User: The target is thioredoxin-dependent peroxiredoxin: MKSAPAFSLKNQDSKMVSLSDYDGQWLLLYFYPKDDTPGCTKEACNFRDWKEYLAEKGLEVVGISKDSPQSHSKFAQKHKLNFTLLSDPDAVVIKAYEAYGEKKMFGKTYLGIKRNSYLIDPKGQIVKSYLNVNPSKHISEITKDFENFIQN

The starting nanobody, numbered sequentially along its chain: QVQLVESGGGLVQAGGSLRLSCAASGFTFGIIVMGWYRQAPGKEREFVAAINWSTGNAYYADSVKGRFTISRDNAKNTVYLQMNSLKPEDTAVYYCAVRARTSSTGVSAEKYWGQGTQVTVSS

Modelled complex:
């Protein structure tokens, strides 16, 4: 698989977090359009609810959007999110992961963040990409796939 | 306050073995992962091996797989690197690294580095 693009971004506490901080750990890196919107909240709350199980299996979860660290902090506090959110206001990392592109609404085309996720192994390699995910089904999809990966 | 103390480096002939140790102290909330990196003169620091603290699962760079073994002693917050079949290419400063929680909730974590220990493999 391909090496995951590096990043160094501020989390919801305004502390820098880099991809290399996750060396030796399985990482699910997911991209979402905007804090505190219905689909993004459902996705985040599903990850929150499964966090303990995923952590016991050795999988860390990190979310990325363009929102500020302050927005992430409010979002995490409001929904009691228990995992890292990273701020990419210029979409540099989002674009490097190819999670930025054309979206259509009512016949209009505009640029936006695609709801993609990437399963990254402890050596920083993307072993699976999830494109345009359904927030309602994504957690079970990831859980099944990850359990298969750690059996090897 | 957080400290990592490496030991076990030294000079060894090709084909020989060394065992590195790294003891971590000053943590309040626990270790997530510990591991080893190395840096040869004129090269960038590279990943060698890591162990997940809760699961015990180990991960290795391709260049050391089958020759190096990482292990842990949870009671002593210590990680070990057994290095067998050493080659001159393994000559480097070896750095211990730890990712540890900085809050009781487990959301915040930081990465800490040791000062390094020299490993020299002569031909």
């Amino acid at each position: 698989m391909k090496s995951a693009p590096a990043f160094s971004l501020k989390n919801q506490d305004s502390k820098m977090v880099s991809l290399s901080d996750y060396d030796g750990q399985w990482l699910l890196l997911y991209f979402y359009p905007k804090d505190d919107t219905p689909g993004c909240t459902k996705e985040a709350c599903n990850f929150r609810d499964w966090k303990e199980y995923l952590a016991e299996k050795g999988l860390e979860v990190v979310g990325i959007s363009k929102d500020s660290p302050q927005s992430h902090s409010k979002f995490a506090q409001k929904h009691k999110l228990n995992f890292t959110l990273l701020s990419d206001p210029d979409a540099v990392v989002i674009k490097a992961y190819e999670a930025y592109g054309e979206k259509k609404m009512f016949g209009k085309t505009y640029l936006g963040i695609k709801r993609n996720s990437y399963l990254i192994d402890p050596k920083g390699q993307i072993v699976k990409s999830y494109l345009n995910v359904n927030p309602s089904k994504h957690i079970s999809e990831i859980t099944k796939d990850f359990e298969n990966f750690i059996q090897n | 306050q957080v400290q990592l103390v490496e030991s076990g480096g030294g000079l060894v002939q090709a084909g020989g073995s060394l065992r590195l140790s790294c003891a971590a102290s000053g943590f309040t909330f626990g270790i997530i992962v510990m591991g080893w990196y190395r840096q040869a003169p004129g090269k960038e620091r590279e990943f060698v091996a890591a162990i997940n603290w809760s699961t015990g699962n180990a991960y290795y760079a391709d260049s050391v797989k089958g020759r190096f073994t990482i292990s842990r002693d949870n009671a002593k917050n210590t990680v070990y690197l057994q290095m067998n079949s050493l080659k001159p290419e393994d000559t480097a400063v070896y750095y211990c690294a730890v990712r540890a929680r900085t809050s009781s909730t487990g959301v915040s974590a930081e990465k800490y580095w040791g000062q390094g220990t020299q490993v020299t493999v002569s031909s």

Advisor: All structures and outcomes here come from computation rather than experiment.

User: Binder I32 grazes target Q25 and E60, while binder R99 packs against and hydrogen-bonds to target D21, Y22 and Q25. With I32V and R99K, does the binder hold on any differently?

Advisor: Yes, it is predicted to lose hold, so the start remains the reference. No reliable pose emerges. Lysine keeps the charge but may be unable to reproduce arginine's spread of hydrogen bonds.

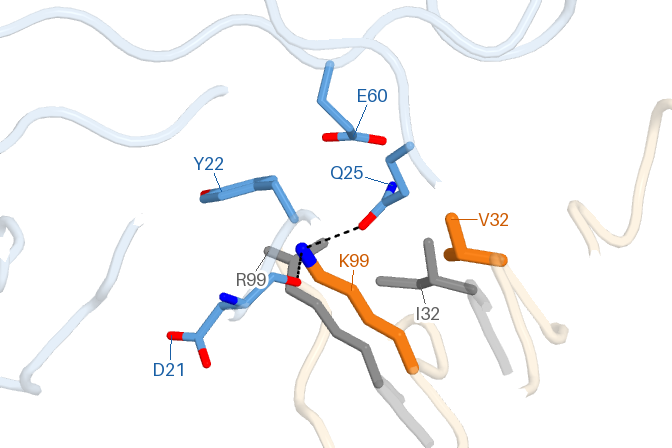
R99K and I32V near target D21, Y22, Q25 and E60, with old side chains gray, new ones orange and target residues blue. The close-ups each come from a single predicted structure, whose polar contacts are dashed; some don't hold up in repeat predictions, and the text doesn't count them.

User: Binder N52 brushes target G58; binder Y59 rests on target G24 and P122 and hydrogen-bonds to W26. Do N52S and Y59F strengthen, weaken or preserve binding?

Advisor: They weaken it, by this estimate, and the pose is uncertain. Phenylalanine lacks the hydroxyl that bonds to W26, a plausible cause, though N52S may contribute.

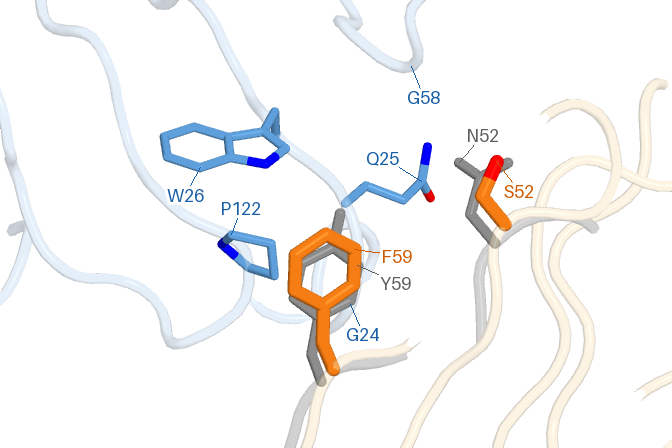
Y59F and N52S near target G24, W26, G58 and P122.

User: Binder I32 and N52 make only glancing contact, with target Q25 and E60 and with G58 respectively. Could I32M and N52Y cost some grip?

Advisor: No, the predicted grip tightens greatly, and this mutant becomes the reference. Binder M32 packs against target A55, while binder Y52 lies against target W26 and G58 and hydrogen-bonds to their backbones. The pose shifts: binder F47 and A50 settle on target G24, and binder Y37 bonds to the backbone of target D23 instead of its side chain. Binder S108 and E110 release target D13 and K15. The longer side chains probably fill unused space, though their shares cannot be separated.

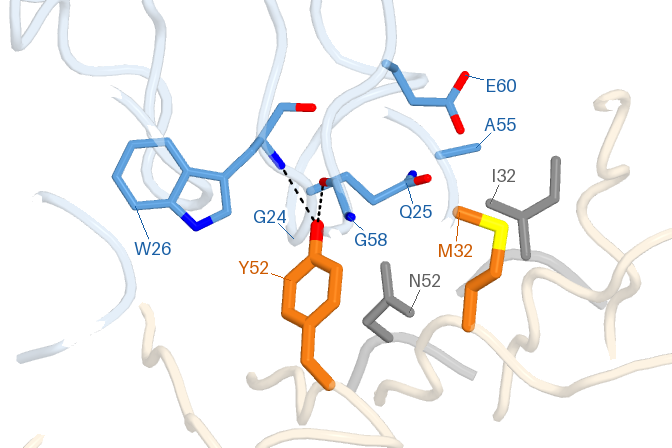
N52Y and I32M near target W26, A55, G58 and E60.

User: Binder V33 sits against target Q25, and binder Y59 bonds to target W26 and packs on W26 and P122. What is the impact of V33I and Y59L?

Advisor: Strongly negative, the predictions say, with no dependable pose. Leucine offers neither a ring nor a hydroxyl for W26, and isoleucine might crowd Q25.

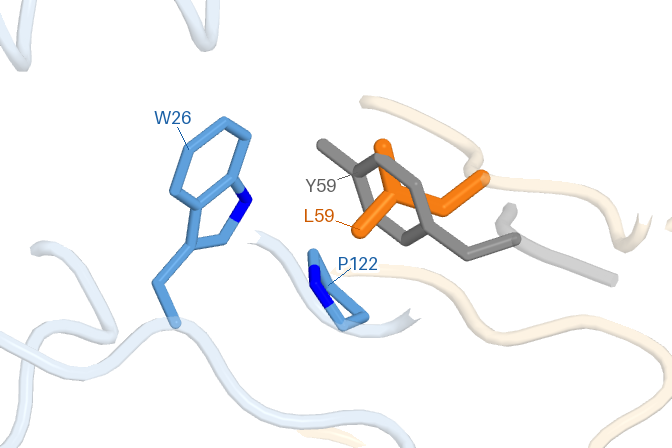
Y59L near target W26 and P122.

User: Binder N57 hydrogen-bonds to target N152 and the I150 backbone. Binder R99 packs against and bonds to target Q25 and forms a salt bridge with E60. Are N57K and R99I bad news?

Advisor: Yes, modelled binding suffers badly. Binder K57 bonds to the target F149 backbone and rests on I150. Binder I99 only packs against target Q25, which binder V33 no longer does. Losing arginine's hydrogen bond and salt bridge probably outweighs the new contacts.

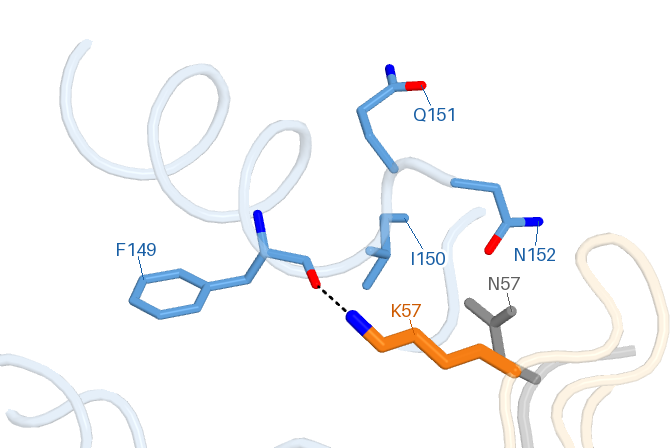
N57K near target F149, I150 and N152.

User: Binder Y52 packs and hydrogen-bonds at target W26 and G58, and binder Y59 engages target W26 and P122. Is the Y52I, Y59N mutant likely to gain or lose affinity?

Advisor: It is expected to lose a great deal, and its placement is unreliable. Both rings around W26 disappear, and the shorter replacements probably cannot reach the same partners.

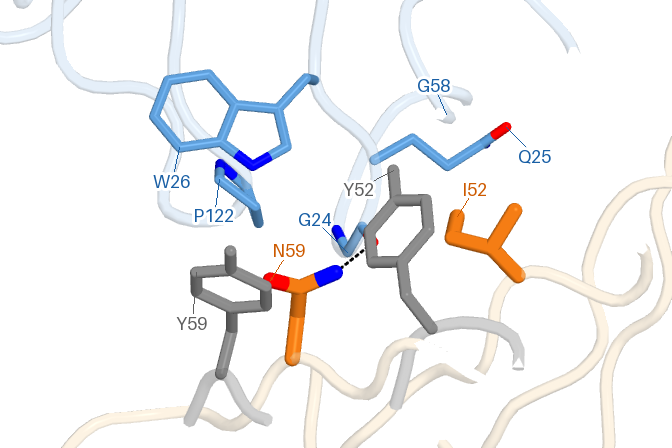
Y52I and Y59N near target W26, G58 and P122.

User: Binder V33 contacts target Q25, and binder N57 bonds to target I150 and N152. Do V33T and N57I change the hold?

Advisor: Yes, the predicted hold weakens. Binder T33 gains a hydrogen bond to target Q25, but binder R99 loses its own, so one may simply displace the other. Binder I57, whose side chain cannot hydrogen-bond, only skims target I150.

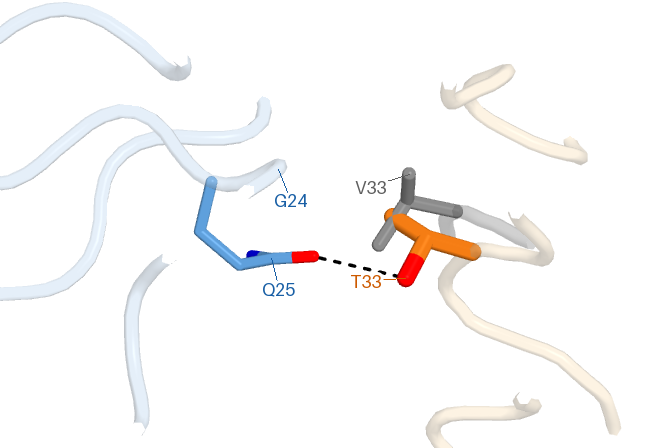
V33T near target G24 and Q25.

User: What is your estimate for N57D and Y59R? Binder N57 bonds to target I150 and N152, and binder Y59 meets target W26 and P122.

Advisor: Much weaker predicted binding, without a trustworthy pose. Aspartate cannot donate a hydrogen bond to a backbone carbonyl as asparagine can, and arginine may bring unwelcome positive charge near target K123.

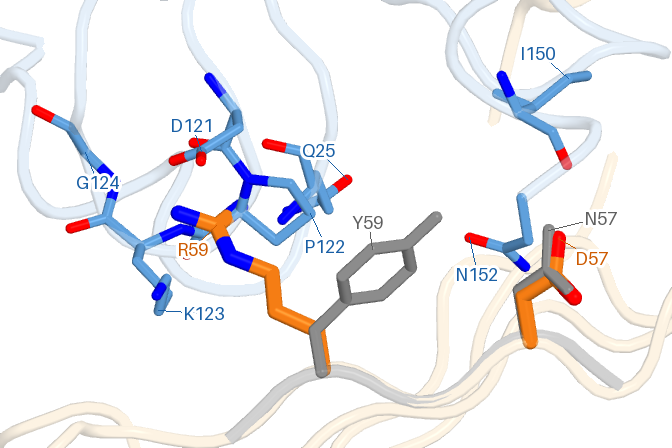
Y59R and N57D, laid onto the reference pose, near target P122, K123, I150 and N152.

User: Binder Y52 lies on target W26 and G58. Binder V107 packs against target E52 and N82, and its backbone bonds to K51. Could Y52E and V107S loosen the grip?

Advisor: Yes, the computed grip loosens sharply, and no convincing pose remains. Glutamate puts a charge where a ring meets tryptophan and backbone, probably a poor match, while serine offers less packing surface than valine.

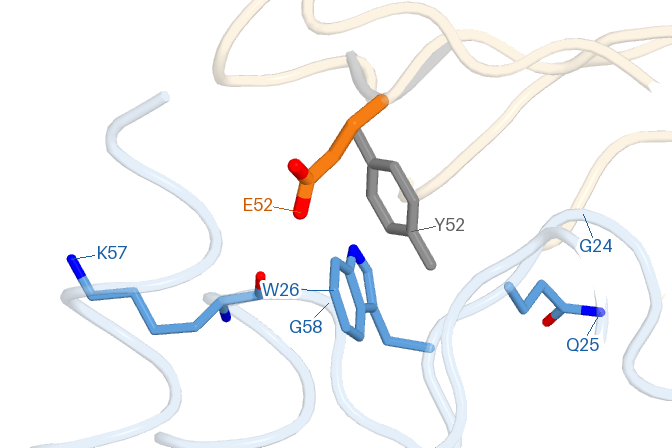
Y52E, laid onto the reference pose, near target W26, K57 and G58.

User: How would you describe the impact of Y52G and R101L? Binder Y52 bonds to target W26 and G58, while binder R101 just reaches target A55 and E56.

Advisor: Very negative, most likely; the model cannot place the binder with confidence. Glycine removes the whole side chain at 52, the likelier culprit given how little R101 touches.

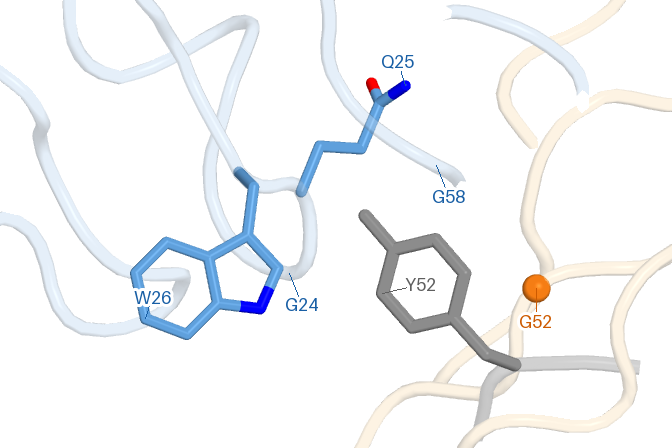
Y52G near target W26 and G58.

User: Is N57E with Y59L bad news? Binder N57 bonds to target I150 and N152, and binder Y59 contacts target W26 and P122.

Advisor: Yes, predicted binding falls steeply, and the pose is in doubt. Glutamate, like aspartate, lacks a side-chain donor, and leucine again cannot hydrogen-bond to W26. Either could be responsible.

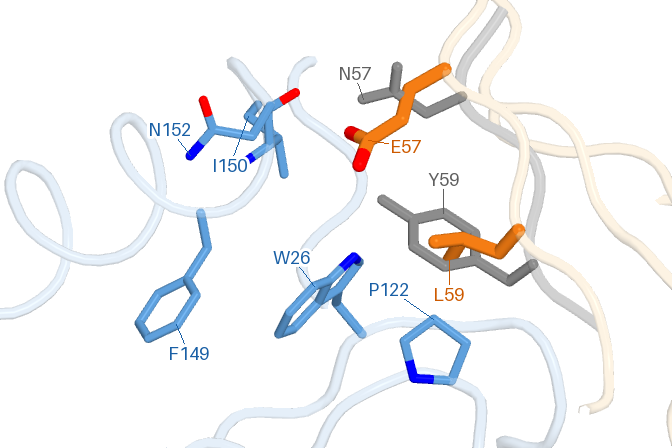
Y59L and N57E near target W26, P122, I150 and N152.

User: Binder R99 engages target Q25 and E60, and binder R101 brushes target A55 and E56. Assess the affinity of the R99H, R101L mutant.

Advisor: A large loss is predicted, with no settled pose. Histidine is shorter than arginine and mostly neutral, so the pair removes two positive charges facing an acidic patch, which may explain the drop.

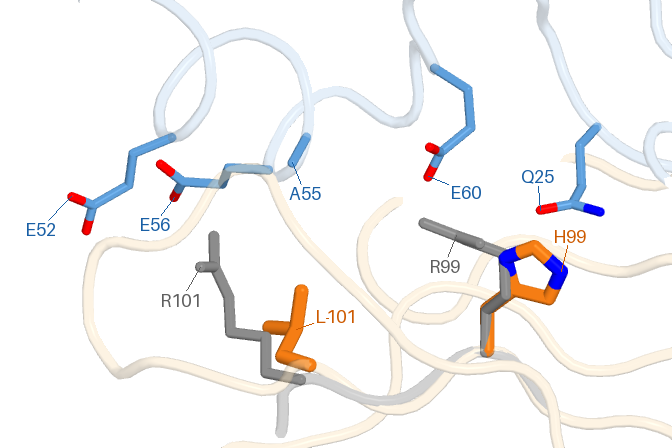
R99H and R101L, laid onto the reference pose, near target Q25, A55, E56 and E60.

User: Binder Y59 rests on target W26 and P122, and binder V107 touches target K51, E52 and N82. With Y59L and V107Q, does the binder hold on differently?

Advisor: Yes, far more weakly in the model, which finds no reliable arrangement. Every mutant carrying Y59L so far fares this badly, so leucine is the main suspect and the effect of glutamine stays unclear.

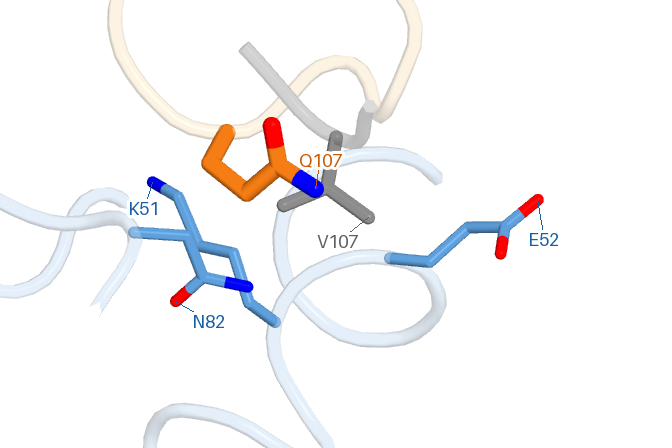
V107Q near target K51, E52 and N82.

User: Binder A50 packs against target G24, and binder S108 has no lasting target contact. Do A50S and S108I strengthen, weaken or preserve binding?

Advisor: They strengthen it, by this estimate, and both pass into the new reference. Binder S50 keeps the packing and adds a hydrogen bond to the target G24 backbone, while binder I108 grazes target K51 and N82. A small hydroxyl plausibly suits the accessible backbone of glycine, though neither substitution is tested alone.

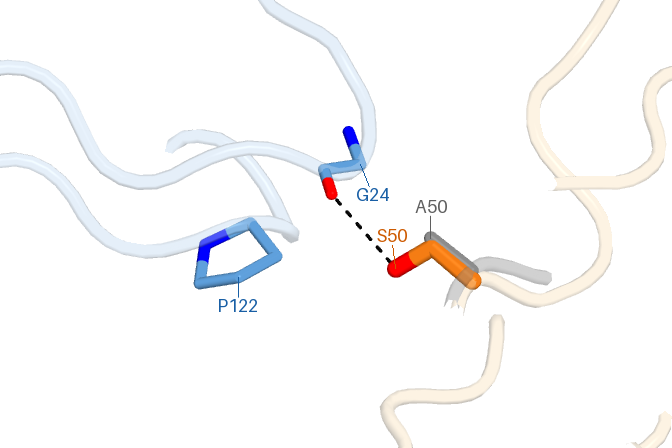
A50S near target G24 and P122.

User: Binder S54 lightly touches target E56, as binder I108 does target K51 and N82. Could S54K and I108S cost any grip?

Advisor: No, the predicted grip stays about the same, and the reference is unchanged. Binder K54 forms a salt bridge with target E56, while S108 makes no steady contact. Both changes may matter little, or a gain may cancel a loss.

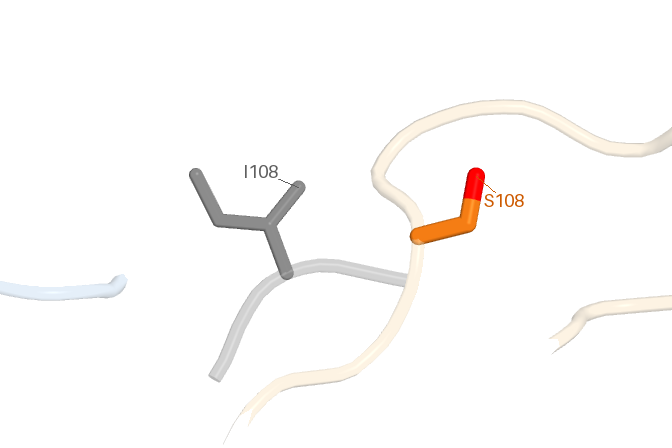
I108S, with the old binder laid onto the new pose and no target residue close enough to draw.

User: Binder S50 bonds to the target G24 backbone, and binder Y52 to the backbones of target W26 and G58. What impact do S50G and Y52W have?

Advisor: A strongly negative one is predicted, and the pose is unresolved. Both hydroxyls vanish, and tryptophan, although aromatic, may be too bulky for the space tyrosine occupies.

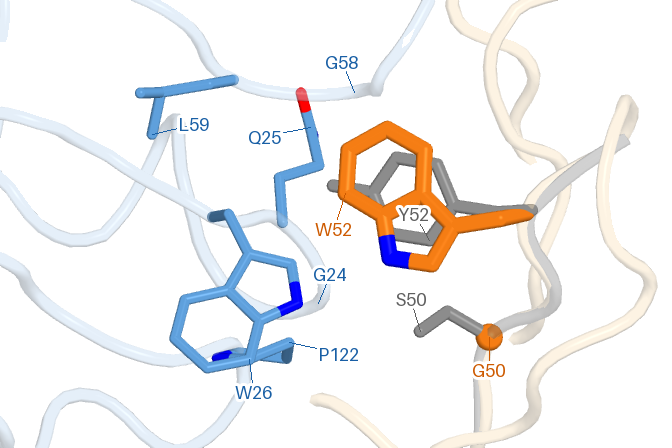
Y52W and S50G, laid onto the reference pose, near target G24, W26 and G58.

User: Binder Y52 and Y59 both contact target W26, and also G58 and P122 respectively. Are Y52H and Y59A bad news?

Advisor: Yes, computed binding drops heavily, with no credible pose. Histidine probably falls short of tyrosine's backbone partners, and alanine leaves little to pack against W26 or P122.

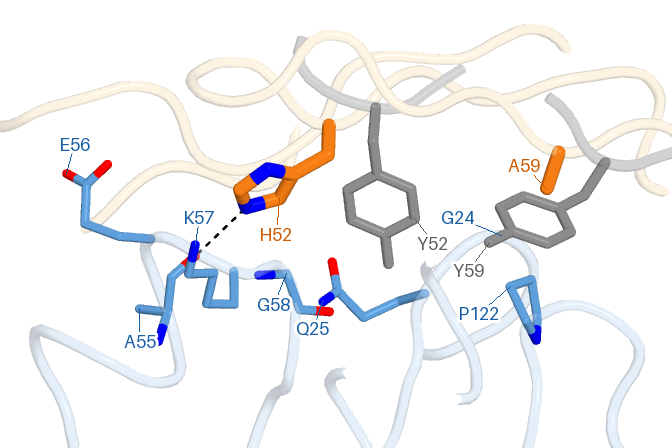
Y52H and Y59A near target G24, G58 and P122.

User: Binder Y59 engages target W26 and P122. Binder R99 bonds to target Q25 and the D21 backbone and packs against Q25 and E60. Should Y59V and R99K gain or lose affinity?

Advisor: They are predicted to lose a lot. Binder V59 retains only target P122, and K99 only the bond to Q25. The pose shifts, bringing binder T55 onto target E56 and binder E110 into a salt bridge with target K15. Binder S50 and Y52 lose their packing on target G24 and W26, and binder N57 its bond to target I150. These peripheral gains apparently cannot replace the central contacts.

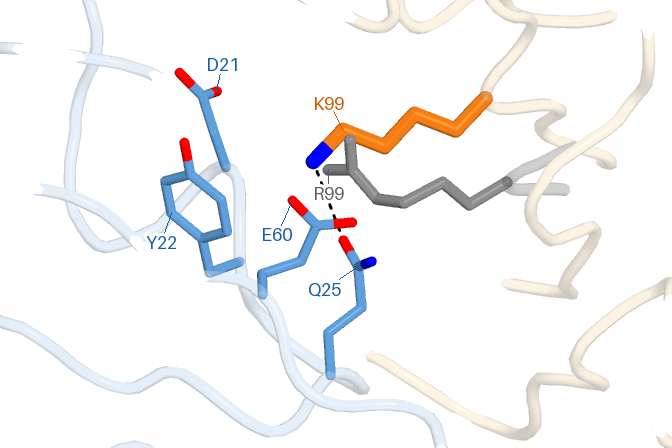
R99K near target D21, Y22, Q25 and E60.

User: Which design comes out best, and what does this target want from a binder?

Advisor: The best carries I32M, A50S, N52Y and S108I, with a confidently modelled interface and far better predicted binding than the start: QVQLVESGGGLVQAGGSLRLSCAASGFTFGIMVMGWYRQAPGKEREFVASIYWSTGNAYYADSVKGRFTISRDNAKNTVYLQMNSLKPEDTAVYYCAVRARTSSTGVIAEKYWGQGTQVTVSS

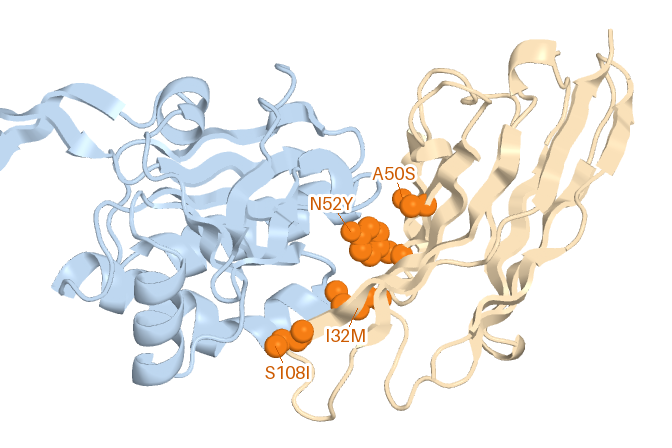
The final complex, with the target pale blue, the binder pale orange and side chains that differ from the start as orange spheres.

The predictions favor a binder that covers target D23 to W26 and hydrogen-bonds to exposed backbone. They prefer tyrosines at binder positions 52 and 59, each packing and bonding at target W26, and arginine at 99, reaching target D21, Q25 and E60. A small hydroxyl at 50 suits target G24, and a neutral amide at 57 suits the I150 backbone. Nonpolar M32, V33 and V107 pack against target A55, Q25 and N82 respectively. In the framework, Y37 and F47 cover target D23, and D62 pairs with target K123.

Binder positions 54 and 108 look more tolerant. The predictions argue against replacing either tyrosine, even with another aromatic, shortening or neutralizing R99, putting a charged or hydrophobic residue at 57, or trading central contacts for peripheral salt bridges. Because every mutant carries two substitutions, each single-position preference remains an inference.